The target is a four helix bundle protein from Verrucomicrobiota.

Target sequence: MNAPKPLGKVNSYRDLVVWQKSRSLAIDTYRLCMSPHFERHRGLADQIMRSAISIPSNIAEGDERGTNKDALRFLLIARGSLAELETQLGIAEAVGIMDRITGGQMMVQLDEVARLLGGTIKMRKSREEN

Starting minibinder: DKEKKIKEIIKLLAKGAGSLSEDTRKYAEILMRIYNEAGGGPSDEDIDVMFKIIKVIVRRLKSDNRELYKKVKKILKKQ

Structure prediction before any mutation:
């Protein structure tokens, strides 16, 4: 049952694959932004890091609140942050800040998180759909 | 073997470029850039990343262009 967080279990959002993958994306994004690639681009790097952290943070917050309505609301906020991150990384790639392999790896991670997040949102919407 | 599959898929995607959605085209362009910039000798890491990108392209093609999807899947299954 995908009901509220079960009693007696700890770290239930930590079991969510979408949270795990968005956390990995945020960590990898931070490492990228702290690399020499962004040395001359600290303003963009700061925006990218904020967007990246917001994704797993909002997933976790929605899950901890324990209602389907709150979970969906925070998942939609996370989706907005993912779109911001995708846009910001796309700009970084287009202007040549990161190398091709790094850019490719980031795009793969973005796609994976987007797919997982979309599936999670769809599941939560079906619980509300009536 | 793996590099040969990638090269074959890239040729197929380039031939069908006009039928790709904009999102799929972005992934195809990144794939092509990685391959071209490897200068005829992609590392194992380059190959691993390129296959991951191909997997994304295939997933998008499944709903957007079934004919091209089948052709790319056939190449991936070759021995």
């Amino acid at each position: 049952m995908n009901a509220p967080k079960p009693l007696g279990k700890v770290n239930s959002y930590r079991d969510l694959v979408v949270w795990q993958k968005s956390r990995s994306l945020a960590i990898d994004t931070y490492r990228l932004c702290m690399s020499p690639h962004f040395e001359r681009h600290r303003g963009l790097a700061d925006q990218i890091m904020r967007s990246a952290i917001s994704i797993p943070s909002n997933i976790a917050e929605g899950d901890e609140r324990g209602t389907n309505k709150d979970a969906l609301r925070f998942l939609l906020i996370a989706r907005g942050s993912l779109a911001e991150l995708e846009t910001q990384l796309g700009i970084a790639e287009a202007v040549g800040i990161m190398d091709r392999i790094t850019g490719g790896q980031m795009m793969v991670q973005l796609d994976e998180v987007a797919r997982l997040l979309g599936g999670t949102i769809k599941m939560r919407k079906s619980r509300e759909e009536n | 073997d793996k590099e040969k599959k990638i090269k074959e898929i890239i040729k197929l995607l380039a031939k069908g470029a006009g039928s790709l959605s904009e999102d799929t085209r972005k992934y195809a362009e990144i794939l092509m850039r990685i391959y071209n910039e490897a200068g005829g000798g992609p590392s194992d890491e380059d190959i691993d990343v390129m296959f991951k990108i191909i997997k994304v392209i295939v997933r998008r093609l499944k709903s957007d262009n079934r004919e091209l999807y089948k052709k790319v899947k056939k190449i991936l299954k070759k021995q």

All the structures and shifts in binding described here come from computation, and none has been measured.

The first step, R33->F in the binder's second helix, underperforms the starting design in silico. R33 forms a salt bridge with the target's E93, and phenylalanine puts a bulky, uncharged ring in its place. The variant cannot be placed reliably on the target, so it is unclear whether the ring or the missing charge is responsible.

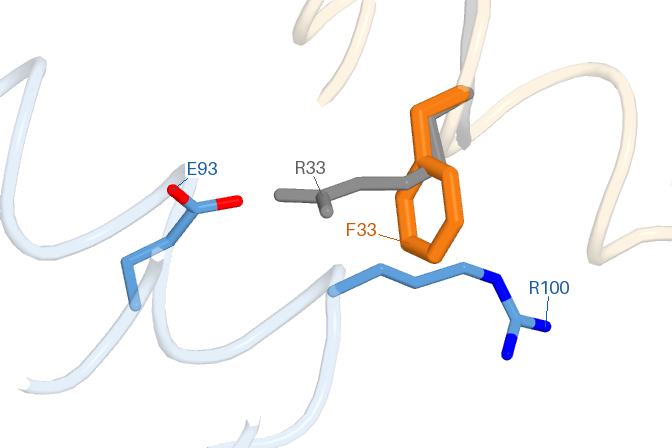
R33->F laid onto the earlier pose near the target's E93 and R100, with the old side chain gray, the new one orange and target residues blue. Dashes in these pictures mark polar contacts in a single prediction; some don't hold up in repeat predictions, and the text doesn't count them.

Next comes E37->D, a turn further along that helix, which is predicted to destabilize the complex. E37 rests against the target's R100. Aspartate keeps the negative charge but is one carbon shorter, so it may reach the arginine less easily, though there is no dependable pose to confirm this.

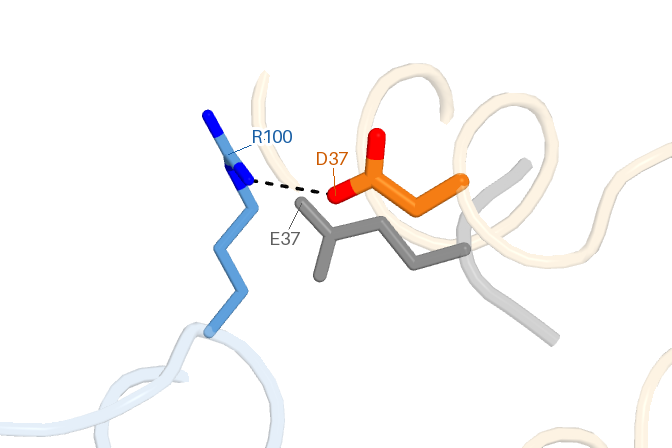
E37->D beside the target's R100.

In the third helix, R59->A also underperforms in silico. R59 pairs with the target's D111 and lies along its R115, even though both arginines are positive. Alanine is too short to do either. The variant's position is uncertain, but losing most of the side chain plausibly leaves this patch uncovered.

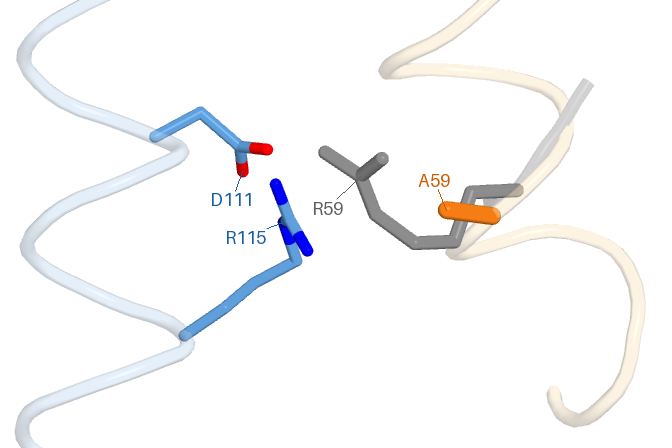
R59->A with the target's D111 and R115.

The triple replacement A38->E/V49->I/R59->E is predicted to destabilize the complex. Beforehand, A38 only grazes the target's R100, while V49 nestles against its I101, G104 and Q105. Isoleucine could crowd that spot, and glutamate at 59 could repel the target's D111. With no trustworthy pose and three changes at once, none can be singled out.

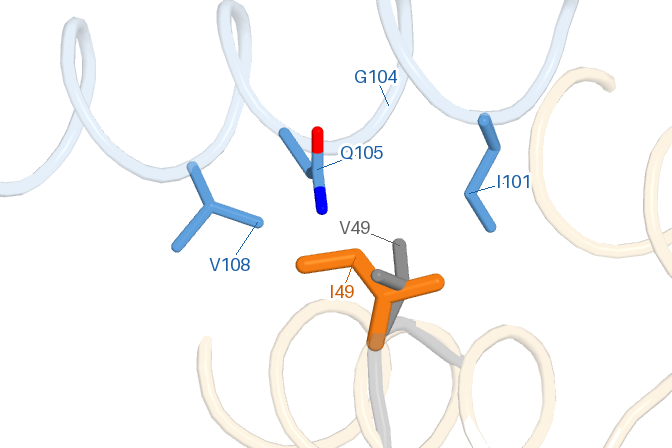
V49->I laid onto the earlier pose among the target's I101, G104, Q105 and V108.

With Y27->S, in the second helix, the binder underperforms in silico. The tyrosine ring covers the target's M107 and D111, and serine keeps a hydroxyl but gives up the ring. Methionine sits well against aromatic surfaces, so that loss is a likely cause, although the model settles on no clear arrangement for the variant.

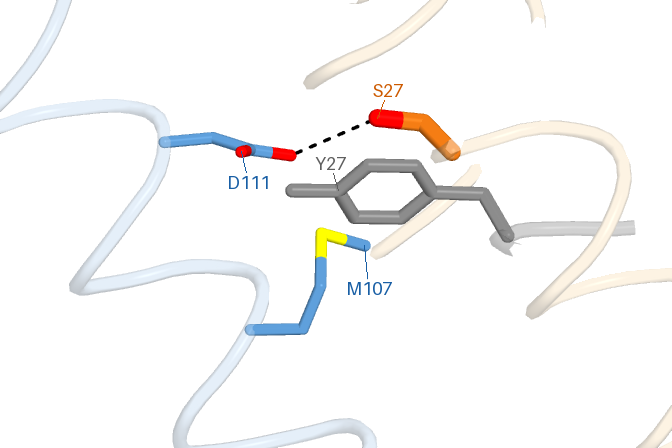
Y27->S next to the target's M107 and D111.

I34->V, also in the second helix, is predicted to destabilize the complex. I34 leans on the target's R100, whose long stem offers a nonpolar surface. Valine is just one carbon smaller, which suggests that reach matters here, but the variant's contacts are too uncertain to check.

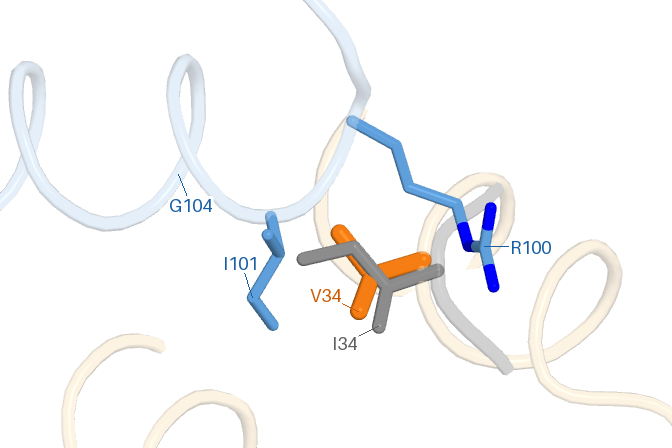
I34->V laid onto the earlier pose near the target's R100, I101 and G104.

The next step, R60->Q, underperforms in silico. From the third helix, R60 makes a salt bridge with the target's D111. Glutamine can form hydrogen bonds but has no charge to offer the aspartate. That is the probable cost, inferred from chemistry because no reliable pose emerges.

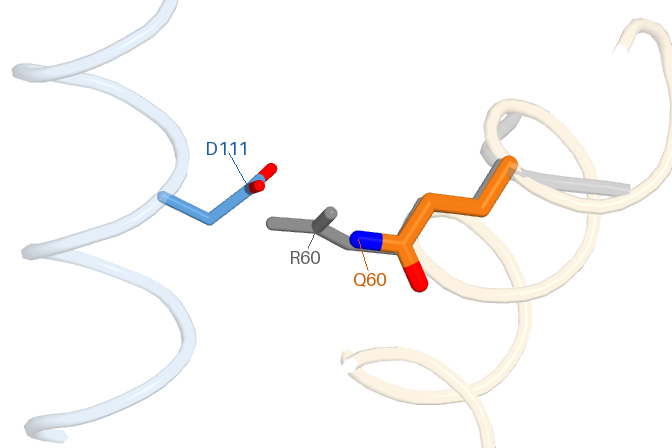
R60->Q laid onto the earlier pose by the target's D111.

E45->V is predicted to destabilize the complex as well, so the starting design remains the running best. E45, early in the third helix, only brushes the target's I101 and Q105. Such light contact does not explain the result, and the variant has no well-defined placement to examine.

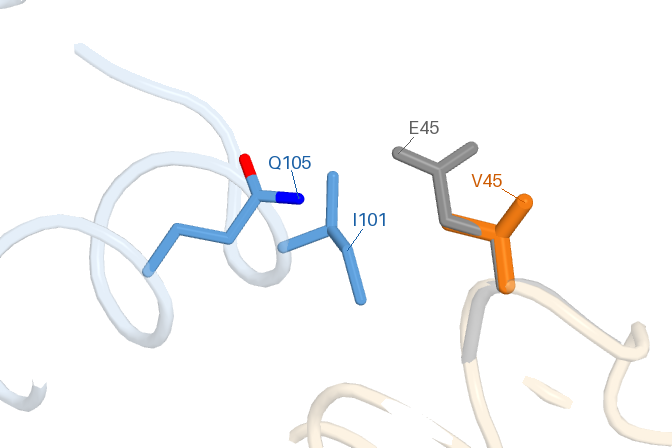
E45->V laid onto the earlier pose near the target's I101 and Q105.

The combination Y27->F/D46->E/I53->V outperforms the starting design in silico and becomes the running best. Each position keeps its partners on the target: F27 lies against M107 and D111, E46 meets I101, and V53 skims G104 and V108. Elsewhere, the binder's I34 gains contact with the target's I101, and its R33 comes up against the similarly charged R100 of the target. Position 27 appears able to spare its hydroxyl when the ring stays, but the gain belongs to the three replacements together.

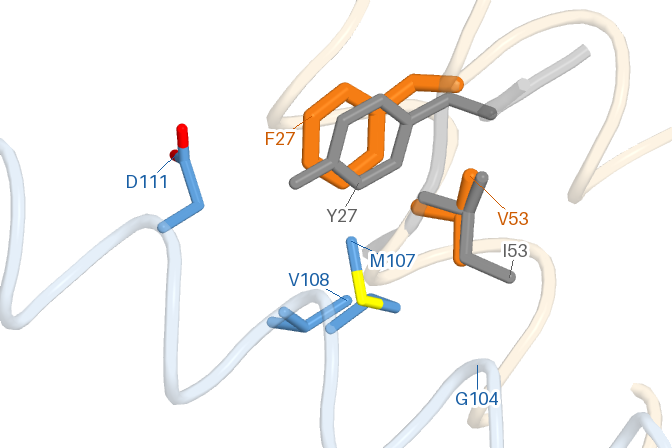
Y27->F and I53->V with the target's G104, M107, V108 and D111.

Built on that design, I34->V/E37->D/R59->D is predicted to destabilize the complex. V34 still touches the target's I101 but no longer its R100, whereas D37 preserves the salt bridge that E37 now makes with R100. D59 gives up the arginine's contacts with the target's D111 and R115 and finds no lasting partner. The losses at 34 and 59 are plausible causes, though this step cannot separate them.

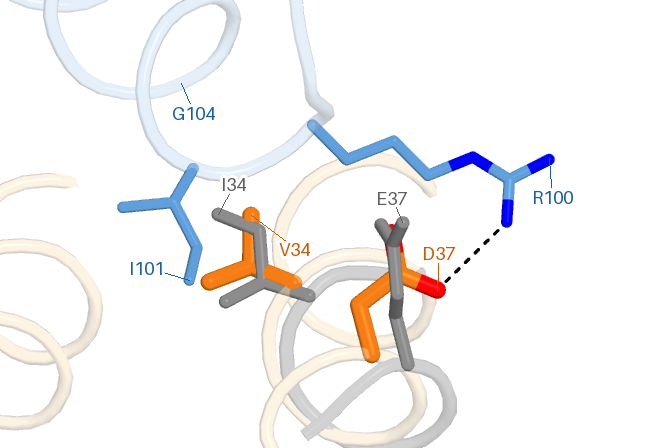
I34->V and E37->D near the target's R100, I101 and G104.

D23->R is predicted to stabilize the complex, and it is carried forward. Near the start of the second helix, D23 has no consistent contact with the target. Arginine reverses the charge and reaches further, forming salt bridges with the target's E86 and D111. The gain probably comes from giving these acidic residues a positive partner.

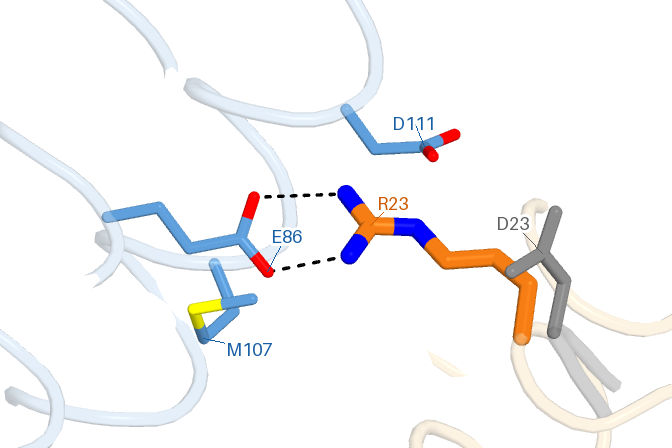
D23->R with the target's E86, M107 and D111.

In the middle of the second helix, I30->Y underperforms the running best in silico. I30 sits against the target's M107. Tyrosine keeps that contact and spreads over the target's E93, R100, G103 and G104, with hydrogen bonds to E93 and to the backbone of R100 and G104. Meanwhile, the binder's I34 loses touch with the target's I101. The larger ring may make its own contacts at the expense of its neighbor's fit.

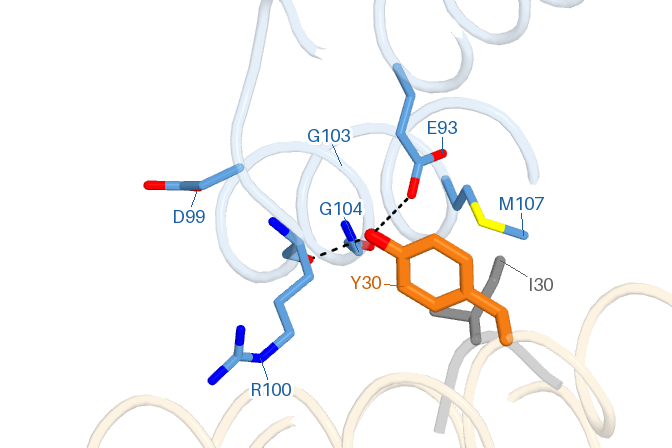
I30->Y among the target's E93, R100, G103, G104 and M107.

The replacement R60->K outperforms the running best in silico and is kept. Lysine makes a salt bridge with the target's D111, just as arginine does. Set beside the glutamine result, this suggests that the position needs a positive charge, but the contacts do not show why lysine is preferred.

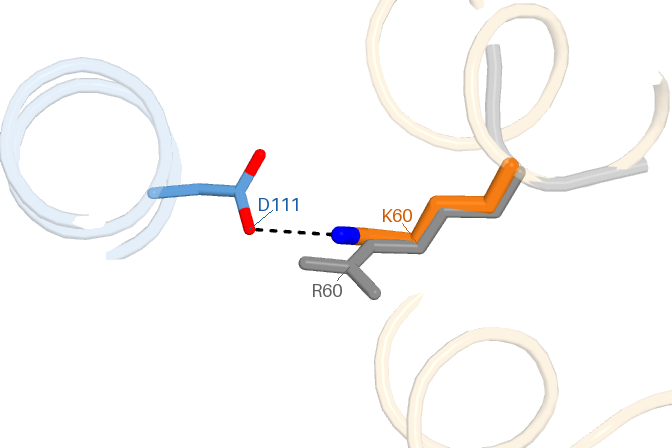
R60->K beside the target's D111.

R23->N/F27->V/V49->Q is predicted to destabilize the complex severely. Asparagine removes the charge that pairs with the target's E86, and valine removes the ring over its M107 and D111. Glutamine puts a longer, polar side chain where V49 meets the target's G104 and Q105. Any of these could hurt, and the model finds no convincing pose that would tell them apart.

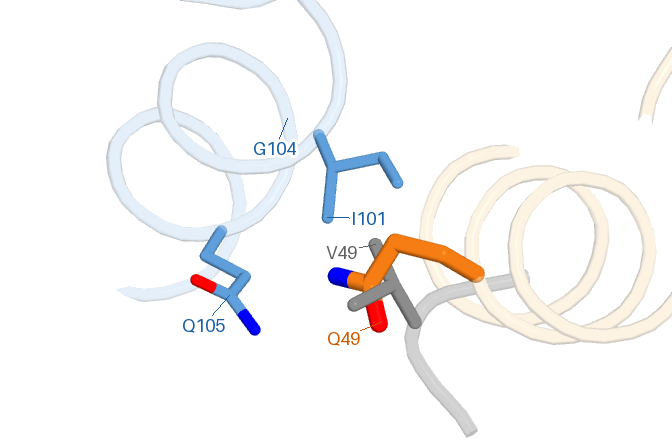
V49->Q near the target's I101, G104 and Q105.

I30->Y returns, now with K60 in place, and again underperforms in silico. Where isoleucine touches the target's M107, the ring covers the same broad patch as before and bonds to the backbone of the target's R100 and G104, this time without the hydrogen bond to E93. The binder's I34 once more parts from the target's I101, supporting the idea that tyrosine disturbs the packing nearby.

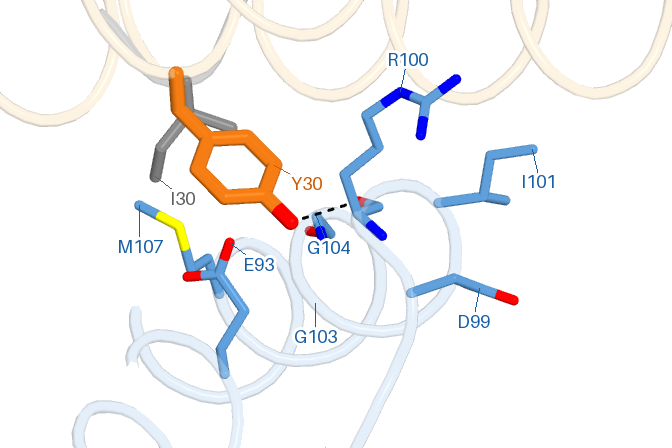
I30->Y with the target's E93, R100, I101, G104 and M107.

In the third helix, V53->F underperforms by a wide margin in silico. V53 by now rests on the target's V108, and phenylalanine touches both V108 and G104. No lost contact accounts for the drop. One possibility is that the gap between the helices is too narrow to hold a ring comfortably.

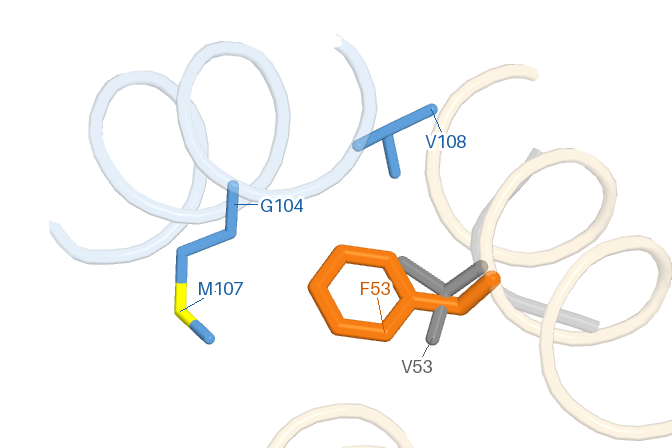
V53->F facing the target's G104, M107 and V108.

R33->G is predicted to stabilize the complex and joins the running best. At this stage R33 lies against the target's R100, without its original salt bridge to E93, and glycine leaves only a trace of that contact. Clearing a large, positive side chain from beside another arginine may relieve crowding or repulsion. The earlier phenylalanine result fits the idea that bulk is unhelpful here, although it comes from a different background.

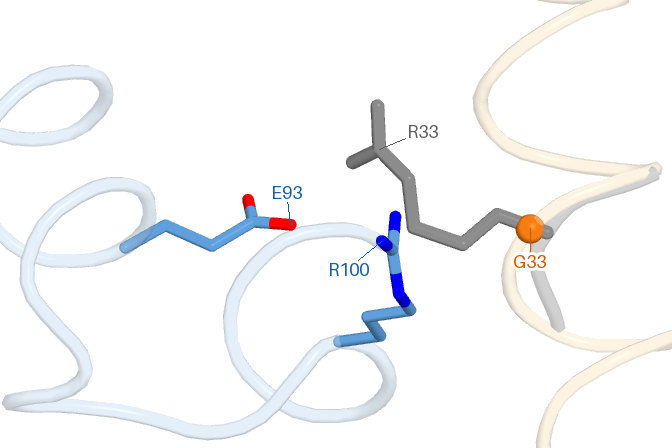
R33->G near the target's E93 and R100.

Together, I34->V/E46->M/K60->A are predicted to destabilize the complex greatly. M46 maintains contact with the target's I101, but V34 loses the target's R100 and A60 loses the salt bridge to its D111. The changes spread further: the binder's R23, K26 and E37 lose, respectively, a salt bridge with the target's E86, contact with its M107 and a salt bridge with its R100. E37 also ends up near the target's negative D99. The loss of charge pairing probably matters, though no single replacement can be blamed.

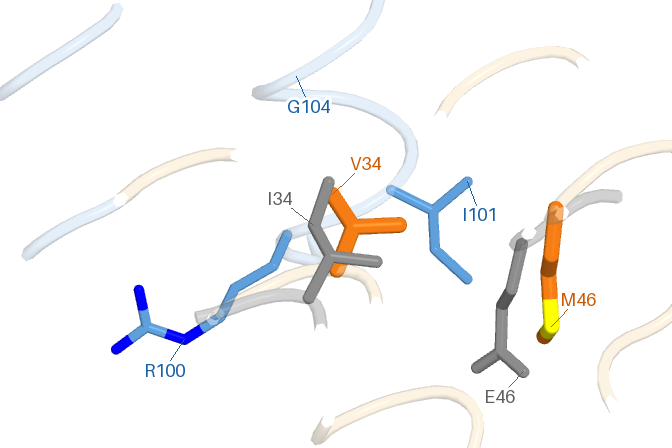
I34->V and E46->M with the target's R100, I101 and G104.

R59->I performs about level with the running best in silico and is not adopted. R59 no longer pairs with the target's D111 and simply lies along its R115. Isoleucine keeps that contact without the positive charge, while the binder's K60 now sits near R115 and its V49 loses the target's I101. These effects may cancel, and position 59 seems able to do without a charge if it still covers R115.

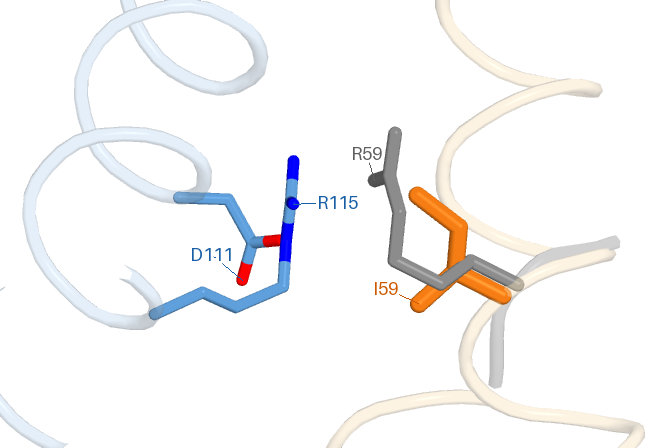
R59->I beside the target's D111 and R115.

The best design overall is the one reached with R33->G. It carries D23->R/Y27->F/R33->G/D46->E/I53->V/R60->K, far outperforms the starting design in silico, and has a confidently predicted interface.

Final minibinder: DKEKKIKEIIKLLAKGAGSLSERTRKFAEILMGIYNEAGGGPSDEEIDVMFKVIKVIVRKLKSDNRELYKKVKKILKKQ

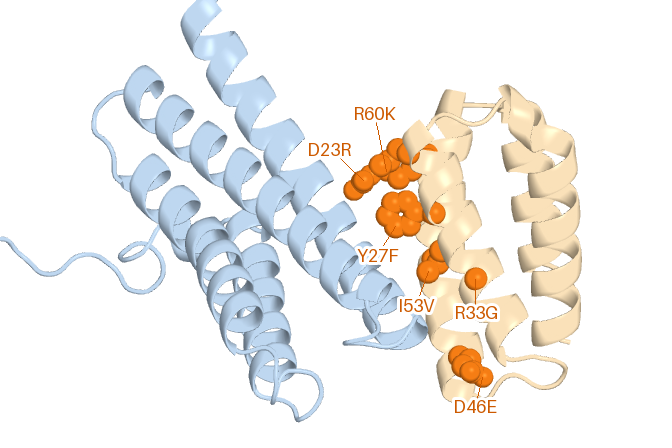
The final complex, with the target pale blue, the binder pale orange and the side chains that differ from the start as orange spheres.

For this target, the predictions favor two binder helices that lay nonpolar side chains along the target's R100, I101, M107 and V108. On the binder, that means an aromatic ring at 27, isoleucines at 30 and 34, and compact valines at 49, 53 and 56. The binder's E45 and E46 border the target's I101, its K52 borders V108, and position 59 does best with enough side chain to cover the target's R115.

Around that core, the predictions favor complementary charges on long side chains: R23 and K26 toward the target's E86, R23 and K60 toward its D111, and E37 toward its R100. At binder position 33, they prefer glycine once the other replacements are in place. They disfavor aromatic rings at 30, 33 and 53, shorter side chains at 27, 34 and 37, a neutral residue at 60, and probably an acidic one at 59. Extra contacts alone are a poor guide here, since the rings at 30 and 53 touch more of the target and still weaken predicted binding.